The target is an ABM domain-containing protein from Bacillaceae. Its binding site combines helix, strand and loop, and the binder is an antibody Fv with a heavy chain (HC) and a light chain (LC).

Target sequence: MFVVNASFETEKKFEERLKQKAKKNKTEIEEAKGNLSFECWKKDSADKVEYIFVSKWEEKQFFQAWISREEHVNEHKEANKKKTKAFSEAMEIKKTLRFYEAVEEDILS

Starting design: VH: QVQLVQSGAEVKKPGASVKVSCKAFGYTFTSNFIHWVRQAPGQGLEWVGWIYPKLGNTRYAQKFQGRVTMTRDTSISTAYMELSRLRSDDTAVYYCARRRRGPHYYLDSWGQGTMVTVSS VL: DIQMTQSPSSVSASVGDRVTIACQASQYINNYLNWYQQRPGKAPQLLIYAASNLQSGVPSRFSGSGSGTDFTLTINSLQPEDFATYYCQQYAISRYTFGGGTKLEIK

Predicted starting complex, target first:
């Protein structure tokens, strides 16, 4: 089992945009071939909010297929955003990806 | 050899719930998916959802969201499907079927089916 | 969800005939399509996986073809045991859907 932790951190005034991203990603990820689950976790601090997308996959290759499609969509969106560059640059999102393999239950006993 | 054995036929009234069981033999229950598929009399196959017994996580067809719950008991290699707020159009044969992990998502072993009749 | 449309809904044919059954997806599904046979009173059985691969033990008179949105199941030289209902099923997304079925009847 392959696990992905995707962290998105931004200023609290932009939290609604992270919330909409989580809703969209939940729908798209849960429909993806090989996805087992999607969870979204939130952490508040003084001036920032962090949304963590935790997804579980049958195998790494299914996540790789998903993220390759997502990167293609983002490239298309970035081309469109060059026309509205000033607005897009006002919001900074710190993105961190971490990858894990589940330790099997028989090893832990 | 792989075998899936389901609980017996049920007759229910509208508004009730039904819980169908599916006991697995001849393979590692926790390493394979159990899918539920139903078939109304004279009608086609309709996918209800799956459970992955190792984790207990599920995926349901949108039509059944909020009315279906799939569970398992790994100690007896048994999967369950519970359908609530039954309607007459829930009358169907309910199958459990195994899907192995892998790139090709086919249902290779099927239970015998459980007839659920919902009548007033 | 991905809708799967099968045609025809039923077909009458004689032993020895060639029968072709169509399945159309509402969106691109690559080759992520399975075919099942269901005999009266029995659970379905897998015939073909990934659009064109015969399951072990399936007679070579069965074949599958297609990709994208349009798929076909062909039975060459129809046999008495082939009178059944046939279903396509997509697995391109985690929520499966079946086609409406094609009932093959003896003429």

The site includes target residues E30 to S37 and a second stretch around E58. Binder residues always carry HC or LC, and numbering is sequential along each chain. All structures and binding outcomes here are computed, and none comes from measurement. Each round makes one or more swaps in the parent, the best design so far.

## Round 1: LC 32

What does LC Y32D do in CDR-L1?

It scores above the parent and is carried forward. The tyrosine rests against target K33, whereas aspartate forms a salt bridge with it. Pairing with the lysine's charge seems to outweigh the loss of a hydrogen bond between HC Y105 and target E58.

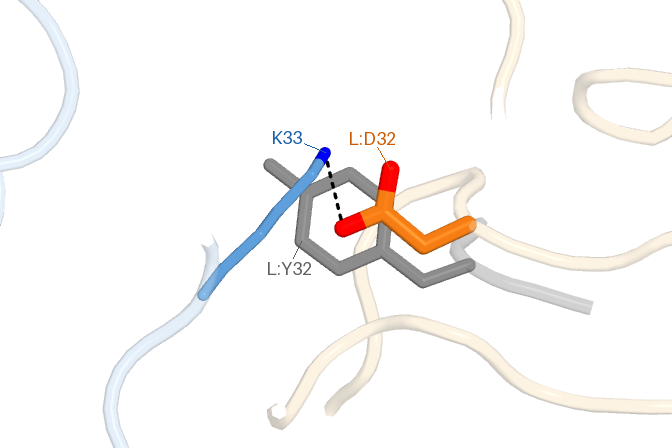
LC Y32D is shown with the old side chain in gray, the new one in orange and target K33 in blue. The close-ups each come from a single predicted structure, whose polar contacts are dashed; the discussion ignores those that don't recur across predictions.

## Round 2: HC 59

How does HC R59K fare in CDR-H2?

It is inferior by the score. Arginine lies against target E30 and hydrogen-bonds to that residue's backbone and to N35. Lysine keeps these contacts and adds a bond to the N35 backbone, so the contacts do not explain the drop.

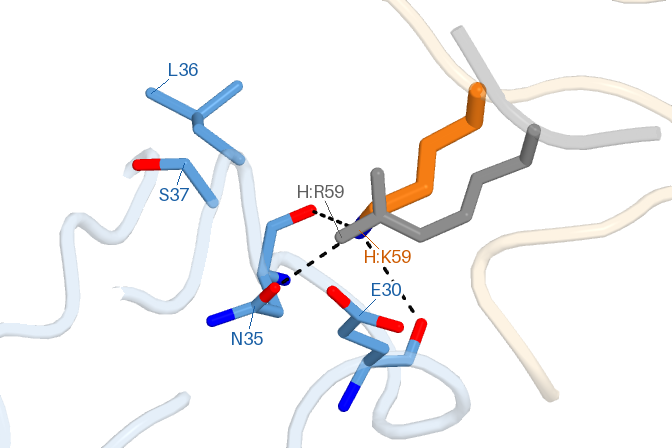
HC R59K appears with target E30, N35, L36 and S37.

## Round 3: HC 99

What follows from HC R99D in CDR-H3?

The variant scores far below the parent. Arginine forms a salt bridge with target E58, while the aspartate design has no reliable predicted pose. Repulsion between the two acids is a plausible cause.

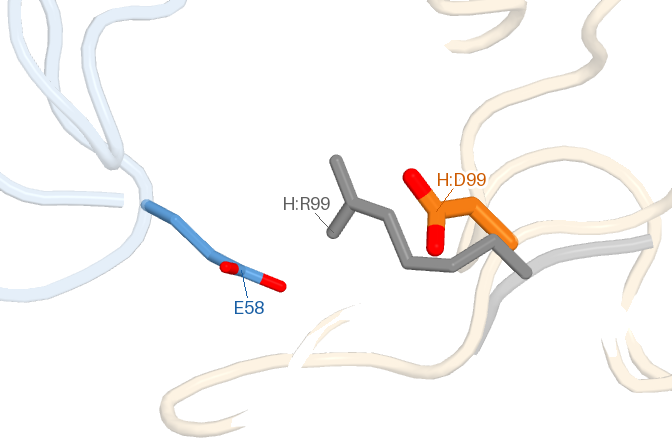
HC R99D is drawn with target E58.

## Round 4: HC 52 and LC 32

Where does HC Y52F in CDR-H2, combined with LC D32Y, leave the design?

It scores below the parent. Either ring at HC 52 contacts target L36, but LC 32 trades its salt bridge to target K33 for packing. That reverses round 1, making the LC swap the likely cause, though the HC swap is not tested alone.

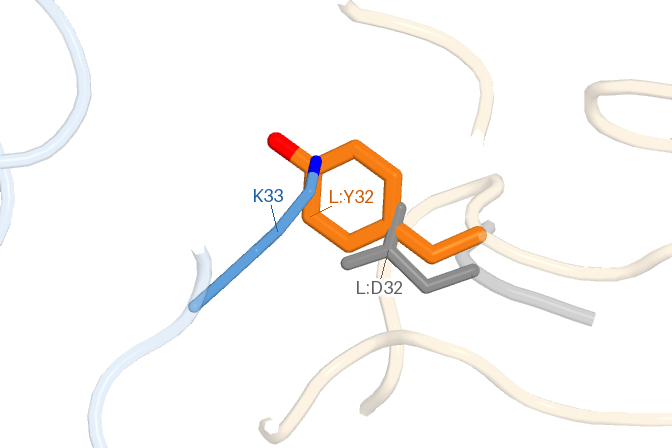
LC D32Y is shown beside target K33.

## Round 5: HC 59

What happens with HC R59S?

By the score, it is far inferior. No dependable pose emerges, so the new contacts are unknown. Serine is probably too short to reproduce arginine's hydrogen bonds to target E30 and N35.

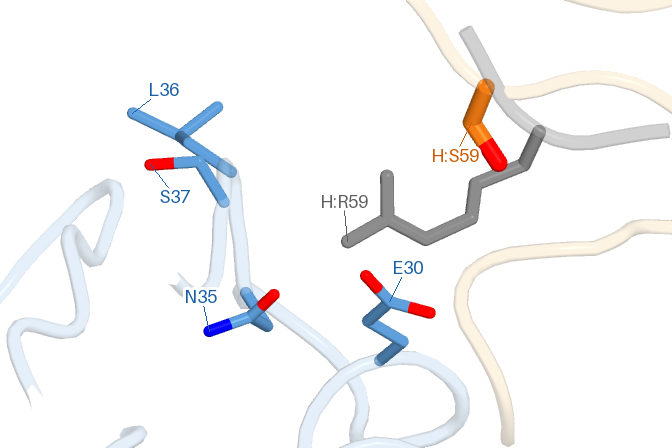
HC R59S is shown with target E30, N35, L36 and S37.

## Round 6: HC 59

How does the hydrophobic swap HC R59L compare?

Leucine scores below arginine. Its side chain cannot hydrogen-bond to target E30 or N35 and only grazes E30, which may explain the decline. HC L55 also loses its packing against target L36.

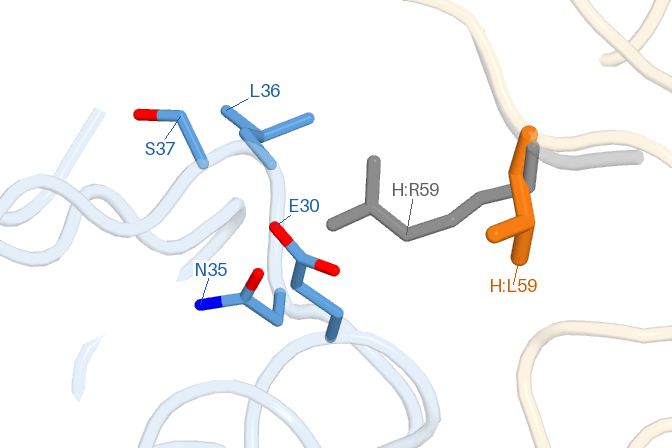
Target E30, N35, L36 and S37 accompany HC R59L.

## Round 7: HC 33 and HC 59

What comes of pairing HC F33W in CDR-H1 with HC R59H?

The pair scores far below the parent. There, HC F33 sits against target L36 and E58, and HC R59 bonds to E30 and N35. The variant cannot be placed with confidence. Tryptophan may crowd its neighbors or histidine may lack reach, but the effects cannot be separated.

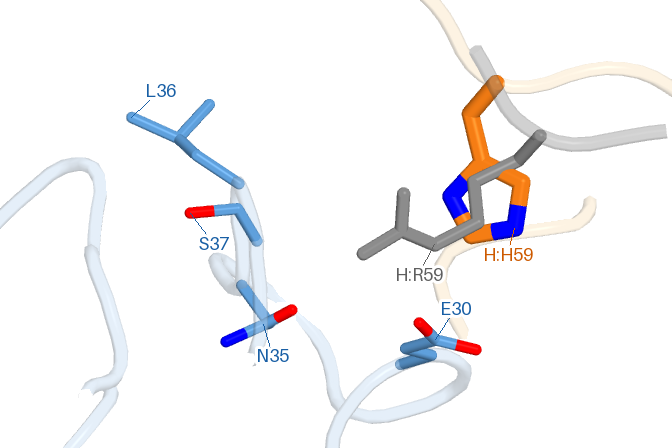
HC R59H is drawn with target E30, N35, L36 and S37.

## Round 8: HC 99

What is the effect of HC R99N?

It scores about level with the parent, which is retained. Asparagine gives up the salt bridge to target E58 and makes no lasting contact. HC F33 also loses its packing on E58, but HC Y105 now hydrogen-bonds to E58 and lies against it and target G34, perhaps compensating. This suggests that round 3 suffers more from adding an acid than from losing arginine.

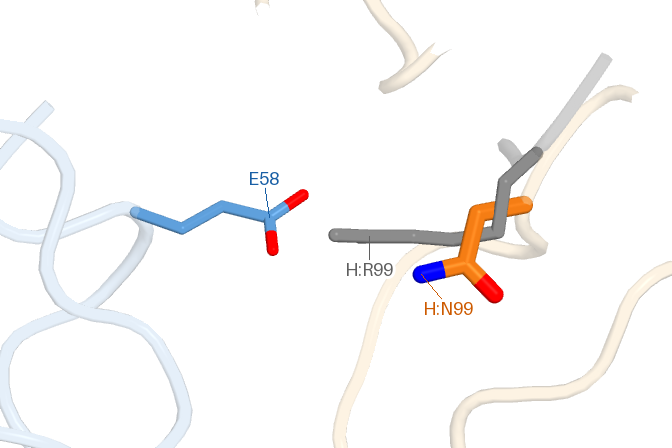
HC R99N appears with target E58.

## Round 9: LC 93

How does LC I93R fare in CDR-L3?

It is superior by the score and becomes the parent. Both side chains merely brush target E31 and K33. Meanwhile, HC L55 loses its packing against target L36, and LC R95 loses its salt bridge to E31. These contacts leave the gain unexplained.

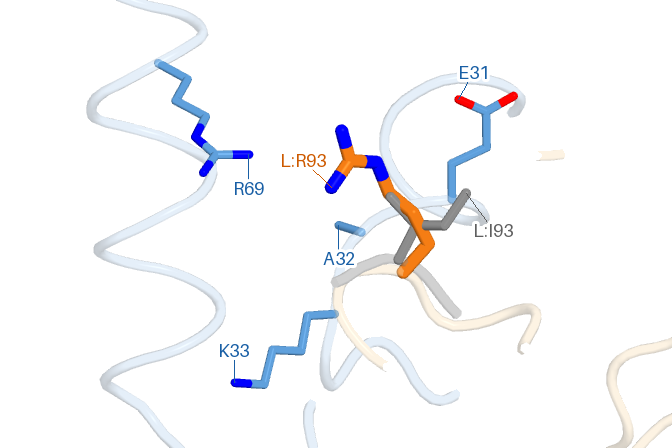
LC I93R is shown with target E31, A32, K33 and R69.

## Round 10: LC 95

What does LC R95N do in the same loop?

It scores far below the parent. Arginine only skims target E30 and E31, and asparagine has no stable contact. HC Y105 gains a hydrogen bond to target E58, while HC L55 stops packing against M1. Positive charge near the glutamates may matter, but direct contacts hardly account for so large a fall.

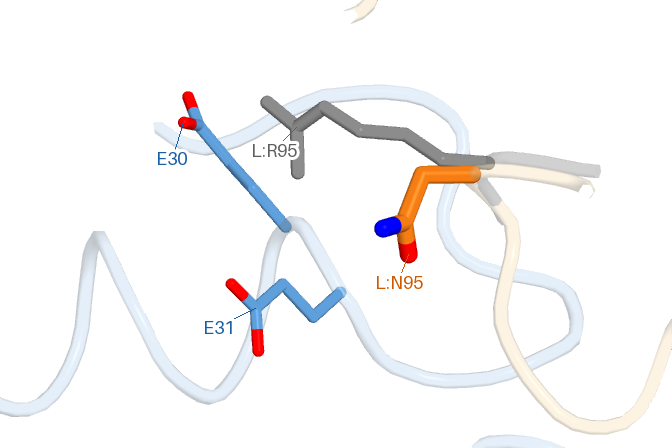
LC R95N is drawn with target E30 and E31.

## Round 11: HC 55 and LC 93

What results from HC L55E in CDR-H2 together with LC R93Y?

The score is essentially unchanged, and neither swap is kept. Glutamate preserves leucine's contact with target M1 and adds a salt bridge to target K56. Tyrosine, like arginine, only brushes E31 and K33. HC N57 exchanges its hydrogen bond to the target L36 backbone for packing, so gains and losses may cancel.

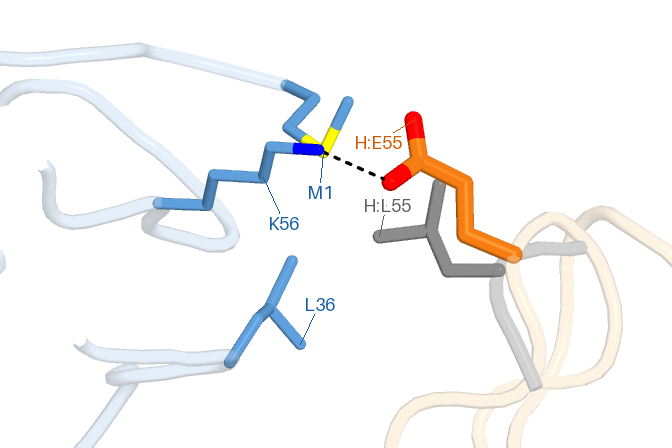
HC L55E appears with target M1, L36 and K56.

## Round 12: HC 52 and LC 94

How does HC Y52F fare alongside LC S94I in CDR-L3?

The combination is far inferior by the score. HC 52 still contacts target L36. LC S94 hydrogen-bonds to the backbone of target E30 and E31, whereas isoleucine simply leans on E31. HC R59 also loses its E30 packing and its bond to the L36 backbone, although HC K54, HC L55 and HC Y105 gain contacts. The lost backbone bonds are a plausible cause, but neither swap is isolated.

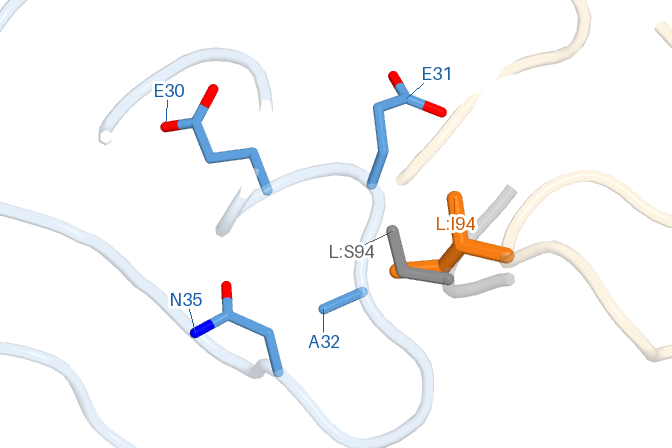
LC S94I is shown with target E30, E31, A32 and N35.

## Round 13: HC 105 and LC 91

What happens when HC Y105H in CDR-H3 joins LC Y91S in CDR-L3?

The pair scores above the parent, and both swaps are carried forward. Histidine keeps tyrosine's contact with target F62, adds packing against K33 and hydrogen-bonds to E58. Serine largely gives up the LC tyrosine's contact with K33.

Elsewhere, HC R101 and the HC G102 backbone engage target E58, and HC K54 gains a salt bridge to E104, while LC S94 loses its bond to E30. Smaller side chains may let CDR-H3 settle closer, though the credit belongs to the pair.

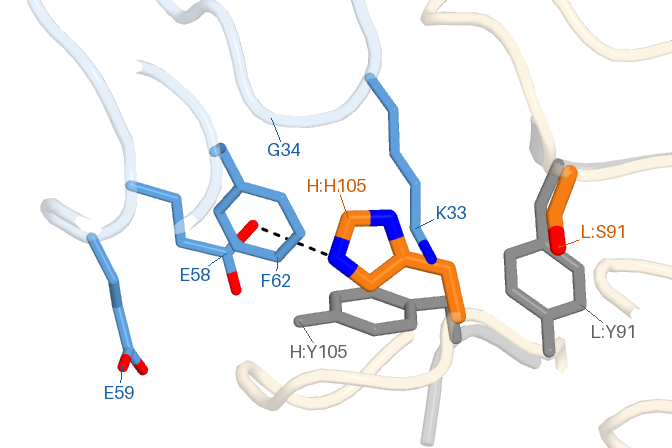
HC Y105H and LC Y91S appear with target K33, G34, E58, E59 and F62.

## Round 14: HC 59 and LC 93

Where do HC R59G and LC R93W place the design?

It scores below the parent. Glycine loses arginine's hold on target E30, N35 and L36. Tryptophan removes a positive charge near target R69 and rests on E31 and A32, and LC S94 regains its E30 bond. The earlier HC 59 swaps point toward glycine as the cost, without proving it.

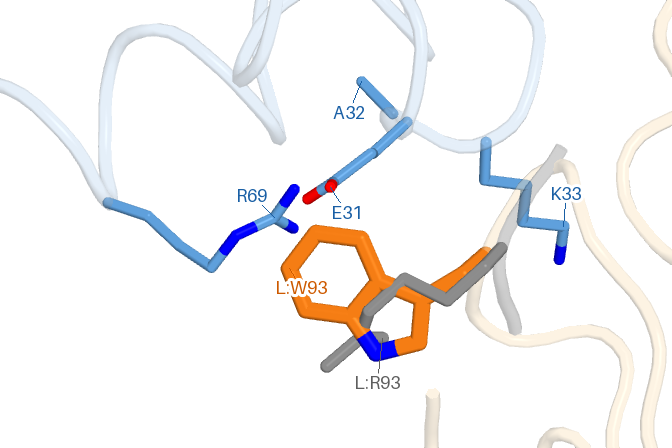
LC R93W is drawn with target E31, A32, K33 and R69.

## Round 15: LC 91

What does LC S91D change?

By the score, it roughly ties the parent, which stays. Serine scarcely reaches target K33, while aspartate makes a salt bridge and a backbone hydrogen bond to it. However, LC D32 stops packing against K33 and LC D1 comes near the like-charged target E31, possibly offsetting the benefit.

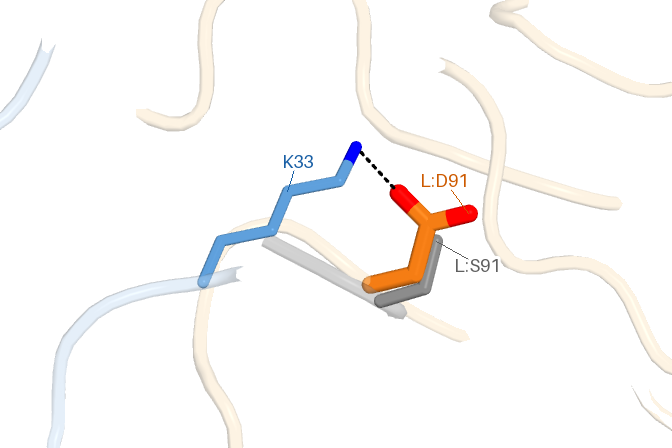
LC S91D is shown beside target K33.

## The resulting design

The best design comes from round 13 and carries LC Y32D, LC Y91S, LC I93R and HC Y105H. It scores far above the start, and its interface is predicted with confidence.

Final design: VH: QVQLVQSGAEVKKPGASVKVSCKAFGYTFTSNFIHWVRQAPGQGLEWVGWIYPKLGNTRYAQKFQGRVTMTRDTSISTAYMELSRLRSDDTAVYYCARRRRGPHHYLDSWGQGTMVTVSS VL: DIQMTQSPSSVSASVGDRVTIACQASQYINNDLNWYQQRPGKAPQLLIYAASNLQSGVPSRFSGSGSGTDFTLTINSLQPEDFATYYCQQSARSRYTFGGGTKLEIK

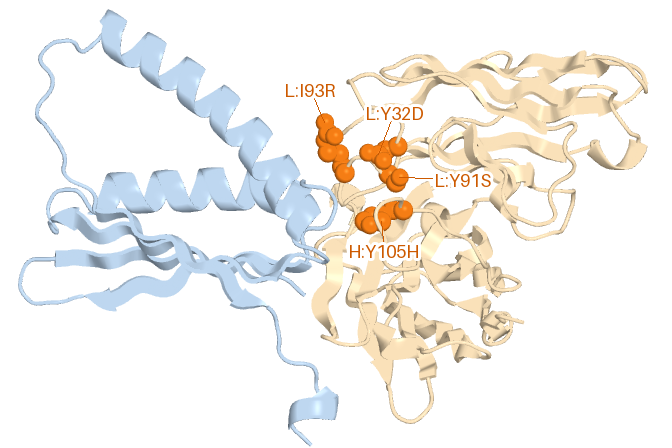
The final complex shows the target in pale blue and the binder in pale orange, with side chains that differ from the start as orange spheres.

## What this target wants

The predictions favor an acid at LC 32 to pair with target K33, with no clear benefit from another at LC 91. They favor arginine at HC 59 for hydrogen bonds to target E30, N35 and L36, since every variant replacing it scores lower. Aromatic HC F33, HC W50 and HC Y52 cover target L36, while CDR-H3 engages E58, with histidine at HC 105 and serine at LC 91 preferred as a pair. In CDR-L3, they also support keeping LC S94 by the target backbone and arginines at LC 93 and LC 95, although contacts explain those arginines poorly.

The predictions argue against an acid at HC 99 facing target E58, though neutral asparagine is tolerated there. They also disfavor tyrosine at LC 32, asparagine at LC 95 and, less certainly, a bulky hydrophobic side chain at LC 94.